Designing a minibinder against a bacterial GNAT acetyltransferase

How does a small helical protein hold a surface that is greasy and charged at once? Our target is a GNAT family N-acetyltransferase from Bacteria, one of a large family of enzymes that move an acetyl group from acetyl-CoA to an acceptor. The site offers isoleucine, alanine, tyrosine and proline to lean on, but acidic side chains sit among them, with histidine and lysine close by. A binder has to cover the greasy parts without leaving a charge unanswered or bringing two like charges together. Everything here, the structures as much as the effects on binding, is computed, and none of it has been measured.

The target sequence: MNSAAQDPYSTASTQTASSADPKIRPAELDDLKAIIAIYDYAIAHTTATFDTEPRSEESQRTWFNQHGEAYPLLVAQTEDQIVGWAALSPWSDRCSYKTTAEVSIYIEKGHQGRGTGTRLMEALLKAGRQAGLHSAVARIVEGNPASIHLHEKAGFRKGGVMQEAGYKFGCYLDVIIMEKLLDGSRK
The starting minibinder, 65 residues: GLSLEEVKRVFREVMEENGLEFTEEVRNFAMVVFRYYELMFGRRPTLEEAREEAQLVADQILAHQ

In silico complex, binder last:
Amino acid sequence: MNSAAQDPYSTASTQTASSADPKIRPAELDDLKAIIAIYDYAIAHTTATFDTEPRSEESQRTWFNQHGEAYPLLVAQTEDQIVGWAALSPWSDRCSYKTTAEVSIYIEKGHQGRGTGTRLMEALLKAGRQAGLHSAVARIVEGNPASIHLHEKAGFRKGGVMQEAGYKFGCYLDVIIMEKLLDGSRK
Amino acid sequence: GLSLEEVKRVFREVMEENGLEFTEEVRNFAMVVFRYYELMFGRRPTLEEAREEAQLVADQILAHQ
Repeated sequence: MNSAAQDPYSTASTQTASSADPKIRPAELDDLKAIIAIYDYAIAHTTATFDTEPRSEESQRTWFNQHGEAYPLLVAQTEDQIVGWAALSPWSDRCSYKTTAEVSIYIEKGHQGRGTGTRLMEALLKAGRQAGLHSAVARIVEGNPASIHLHEKAGFRKGGVMQEAGYKFGCYLDVIIMEKLLDGSRK
Repeated sequence: GLSLEEVKRVFREVMEENGLEFTEEVRNFAMVVFRYYELMFGRRPTLEEAREEAQLVADQILAHQ
């Protein structure tokens, strides 16, 4: 009887049973559509990517196939929904850079601010060390203090600023370069 | 929910309401929003959803002016 009162903010969307921490695991091909959906949202609404149009299916598959044991791609999953992903991607096709990778991390809009990004980053960098990667680089557009903080917590430091390197939403934007040695200096 | 052409029309309307140009970039954002709803939710966006998404784009442009 007492529970008959309806909280006006308790809707069908609160029927998702999972409040559990997402499971972090390697991505599978069946995850690719969700990965792209999360990325496409960032295309339209953020400066987290300088892409301004959707990637072709061929480009998406090529990108996915660049990842595996040598270049990790991880997803965060709550029940059977992907709510985030993170990748270490080849920095350059020049072979002297083969142990340097670029970090990408994206969280579905409804799951931001819940620690998922931190857990993905920690798992990603651990997988990168296990894969033999040595240097991780991030390119972060100005005006994104949450991303800067996430990388700083993971032990990245600012390495420089590419002034006005991007153009989106009608303006030029600085790109902050952040860096981390995954297993310490080897000099 | 709305067709892709209807979502593009909503984005054009919201840009104009904010004194902004409906550029090729904004048209592309309408397309990715439409695809996001189909991929993530298996359905098309409603009018209210499309207007909210378009306003977020307008807010980004205005914030960088």

Two binder helices do the work. On helix 2, F29 and V32 cover the target's I43 and A44, L39 and M40 reach its A37, and R35 forms a salt bridge with its D40. On helix 3, E53 and Q60 hydrogen-bond around the target's H45, and I61 lies against its F169. This design is our first template, and each mutant is compared with the template of the moment.

We begin on helix 3 with E53I. With E53I introduced, the predicted affinity of the binder for the target falls sharply, so the template stays. In the template, E53 hydrogen-bonds to the target's Y41 and H45. The isoleucine mutant has no pose we can trust, so its contacts can't be read. A likely reason is that isoleucine, being nonpolar, can't replace those hydrogen bonds.

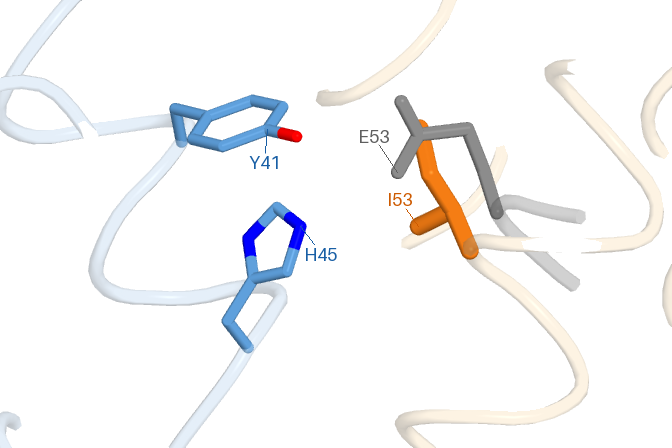
Close-up of E53I with the target's Y41 and H45; the old side chain is gray, the new one orange and the target's residues blue. Only one of the repeated predictions is pictured each time, with dashes for its possible hydrogen bonds; the text follows the consensus of the predictions, so the two can differ.

Further along the same helix comes Q60A. Here Q60A is predicted to keep binding about steady, and the template is unchanged. The glutamine side chain hydrogen-bonds to the backbone of the target's H45 and touches F169; alanine keeps only the F169 contact. Binder E53 also loses Y41. Elsewhere, binder M31 gains P54, and R35 gains a hydrogen bond to the backbone of R55, which perhaps offsets the loss.

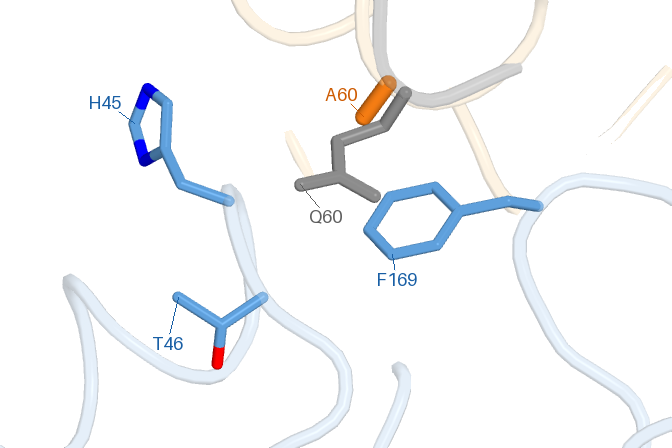
Close-up of Q60A with the target's H45, T46 and F169.

The next mutant carries two mutations, V33A on helix 2 and L56W on helix 3. Under V33A and L56W together, predicted affinity for the target goes down by a large margin, and the template stays. V33 only grazes the target's A44 and H45, while L56 sits against H45. Neither new side chain has a reliable pose. Tryptophan's bulk may be hard to fit here, but the pair was never separated, so the blame can't be assigned.

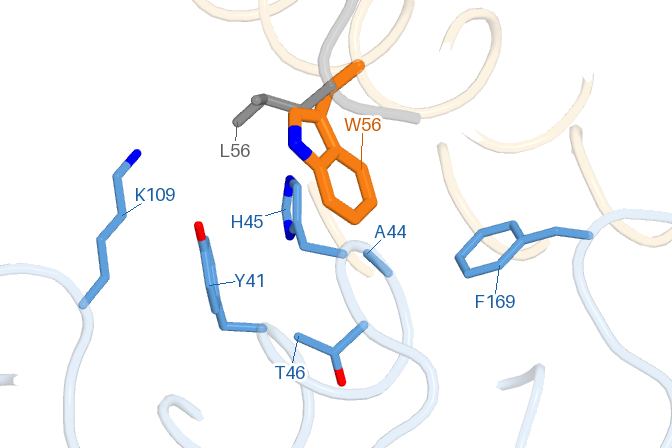
Close-up of L56W with the target's Y41, A44, H45, T46, K109 and F169.

Another pair follows, N28S and Y36F, both on helix 2. Binding to the target under N28S and Y36F is predicted to be preserved, at about the template's level, so the template carries on. S28 still touches the target's E53, as N28 did. F36 keeps A37 and Y41 but, without a hydroxyl, loses the hydrogen bond to E108. New contacts from binder R35 to P54 and the backbone of R55 may make up for that, though the pair can't tell us what each mutation does alone.

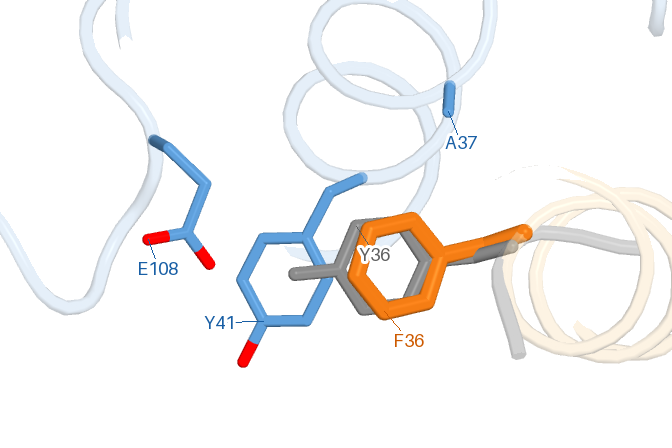
Close-up of Y36F with the target's A37, Y41 and E108.

Now V57Y, on helix 3. Carrying V57Y, the binder is predicted to bind about as well as the template, which we keep. V57 lies at the edge of the interface, just reaching the target's A44 and H45, and the larger tyrosine reaches only A44. Around it contacts are traded: binder F29 gains Y41 but loses I43 and T52. A side chain with so little contact probably has little to lose.

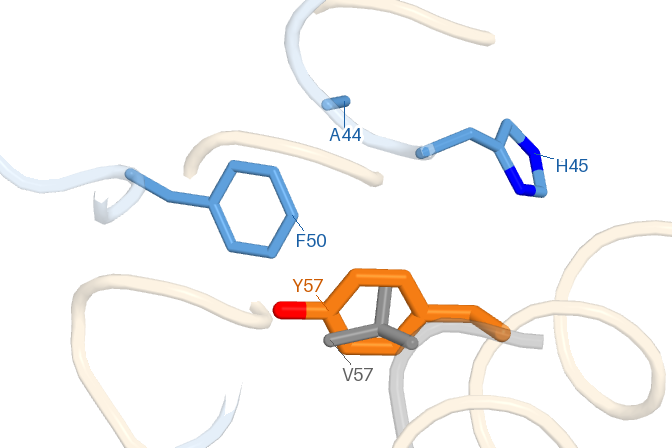
Close-up of V57Y with the target's A44, H45 and F50.

Position 57 returns in a double mutant, M40L with V57P. The M40L and V57P form of the binder is predicted to grip the target about as tightly as the template, and the template stays. L40 keeps the target's A37 and adds A34 and I38; P57 moves to F169. Proline often disturbs a helix, yet no net cost appears here. One greasy side chain replacing another at 40 may simply change little, but the two effects remain combined.

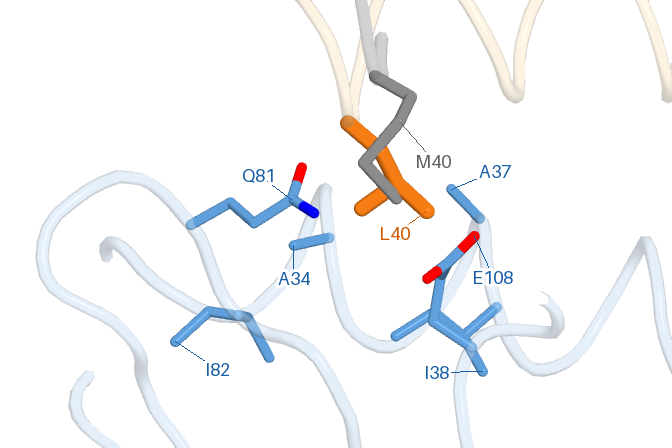
Close-up of M40L with the target's A34, A37, I38, Q81, I82 and E108.

Next is F29L, in the middle of the helix 2 contact. With F29L introduced, the predicted affinity of the binder for the target rises by a large margin, and this mutant becomes the new template. The phenylalanine touches I43, A44, T52, K168 and F169 of the target; leucine keeps I43, T52 and F169. Hydrogen bonds from binder Y36 to E108 and from E53 to Y41 are lost too, so a count of contacts would mislead us. The smaller, still greasy side chain may simply fit better.

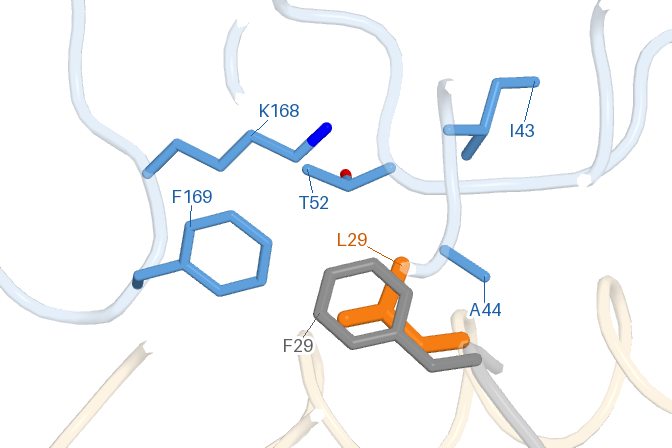
Close-up of F29L with the target's I43, A44, T52, K168 and F169.

On this template we try L39E. Here L39E is predicted to lower binding, and the F29L template stays. The glutamate touches the same target residues as the leucine did, K33, I36 and A37. What differs is charge: a negative side chain now sits close to the target's D40, also negative, and that repulsion is the likely cost.

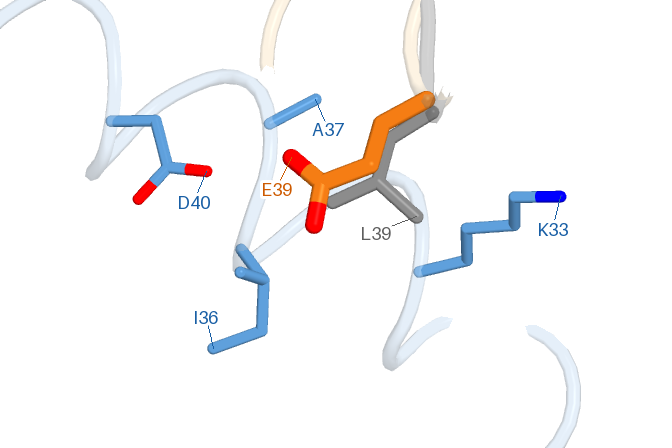
Close-up of L39E with the target's K33, I36, A37 and D40.

One helical turn back is R35E. Under R35E, predicted affinity for the target goes down by a large margin, so the template holds. The arginine forms a salt bridge with the target's D40, touches P54 and hydrogen-bonds to the backbone of R55. The glutamate gains a hydrogen bond to the target's Q60, but it faces D40 with a like charge. Replacing attraction with repulsion probably explains the loss.

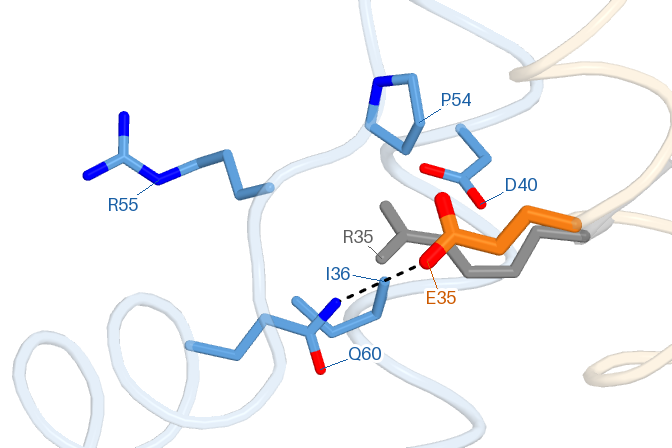
Close-up of R35E with the target's I36, D40, P54, R55 and Q60.

Back on helix 3, we test position 53 again, this time with E53N. Binding to the target under E53N is predicted to be badly impaired, and the template stays. In this template, E53 hydrogen-bonds to the target's H45. Asparagine is polar, but it is shorter and uncharged, and its pose is not reliable. Since neither isoleucine nor asparagine serves, the glutamate's charge may matter here.

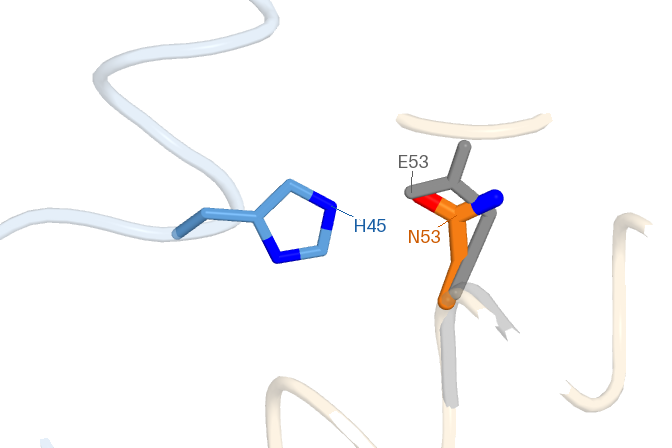
Close-up of E53N, laid onto the earlier design's pose, with the target's H45.

The next mutation, N28G, removes a side chain altogether. Carrying N28G, the binder is predicted to bind better than the template, and it takes over as template. N28 rests against the target's E53, whereas G28 makes only slight contact with T52, E53 and P54. Next door, binder L29 gains a hydrogen bond between its backbone and that of T52. Glycine's small size may let the two chains come close.

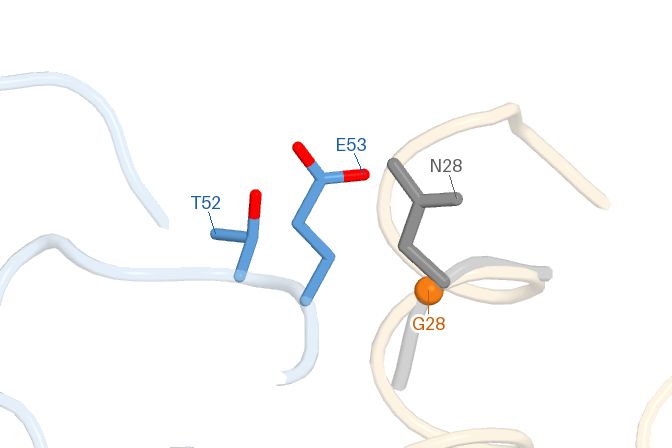
Close-up of N28G with the target's T52 and E53.

Two helix 2 mutations now arrive together, V32A and M40K. The V32A and M40K form of the binder is predicted to grip the target more tightly, and it becomes the template. A32 keeps the target's D40, I43 and P54 but gives up E53. K40 trades a greasy contact with A37 for a salt bridge to E108. That pairing of opposite charges is a plausible source of the gain, though neither mutation was tested alone.

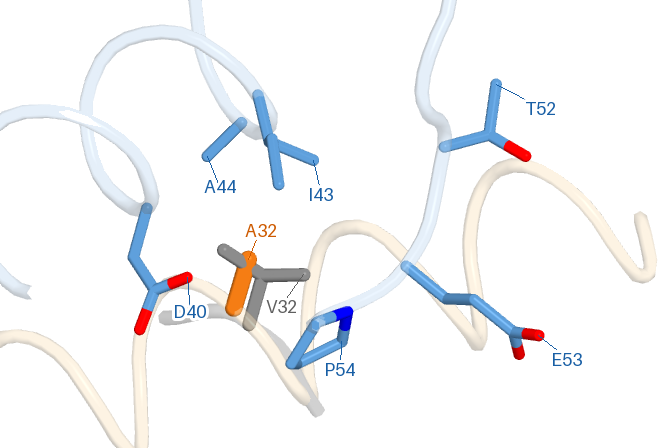
Close-up of V32A with the target's D40, I43, A44, T52, E53 and P54.

We return to position 28 with G28A. With G28A introduced, the predicted affinity of the binder for the target falls, and the glycine template stays. The alanine touches the target's E53, but the backbone hydrogen bond between binder L29 and T52 disappears, as do those from R35 to Q60 and from binder E53 to Y41. Even one methyl group may take up room that the close approach needs.

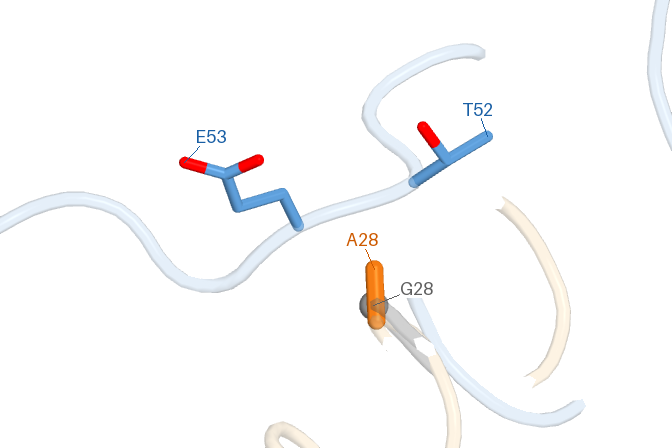
Close-up of G28A with the target's T52 and E53.

Near the end of helix 3 comes H64Y. Here H64Y is predicted to lower binding, and the template is kept. H64 touches the target's F169 and C171; Y64 keeps both and adds T47 and L173, while binder E53 gains a salt bridge with K109. By contacts alone this mutant should do well, so they don't explain the result.

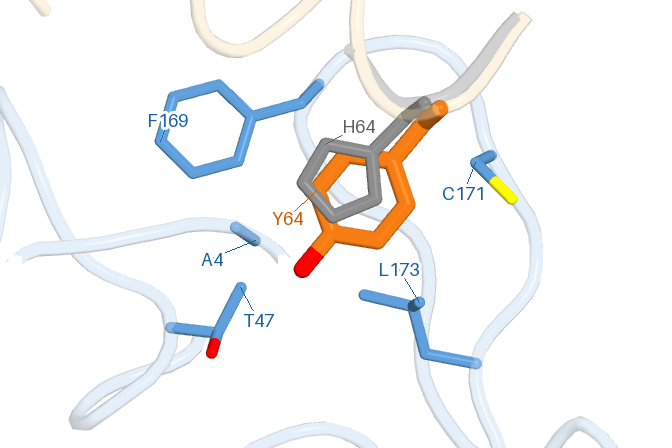
Close-up of H64Y with the target's A4, T47, F169, C171 and L173.

Last, L39K is paired with I61G. Under L39K and I61G, predicted affinity for the target goes down by a large margin, and the template stands. L39 lies against the target's K33, I36 and A37, and I61 against F169; neither replacement has a trustworthy pose. Both mutations remove a greasy side chain, which probably hurts, but the shares can't be divided.

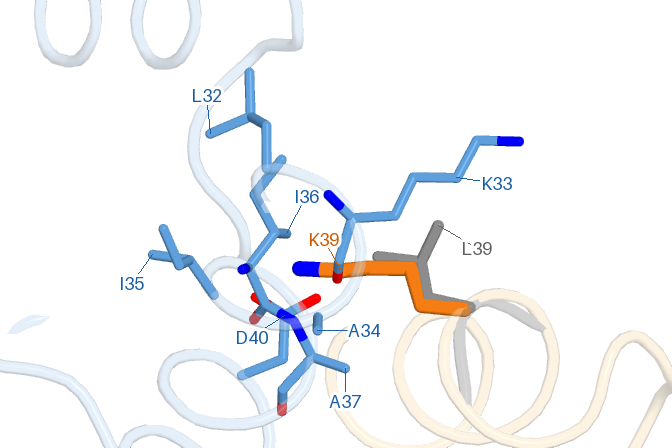
Close-up of L39K, laid onto the earlier design's pose, with the target's L32, K33, A34, I35, I36, A37 and D40.

The best design overall is therefore the V32A and M40K mutant, which also carries F29L and N28G. It is predicted to bind far better than the starting design.

The final sequence: GLSLEEVKRVFREVMEENGLEFTEEVRGLAMAVFRYYELKFGRRPTLEEAREEAQLVADQILAHQ

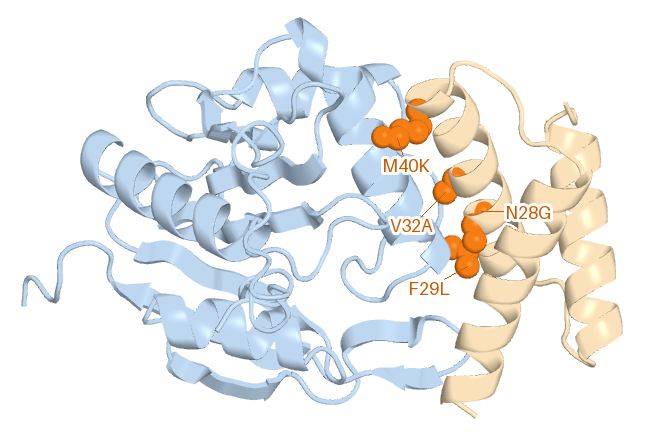
The whole final complex, with the target pale blue, the binder pale orange and the side chains that differ from the start shown as orange spheres.

So what does this target want from a binder? The predictions favor a helix 2 that comes in close, with glycine at 28 and a mid-sized greasy leucine at 29. They favor a positive arginine at 35, facing the target's D40, and a greasy leucine at 39: glutamate there is worse, and lysine fails in company with I61G. Alanine at 32 and lysine at 40, the latter facing the target's E108, are favored as a pair. On helix 3, glutamate at 53 looks hard to replace, and histidine at 64 is preferred to tyrosine. Positions 57 and 60 seem more forgiving, at least for the changes tried. Above all, avoid negative charge beside D40, and be wary of bulk: tryptophan at 56 fails, though only alongside V33A. And don't judge a mutant by its number of contacts, because F29L loses several and gains, while H64Y adds some and loses.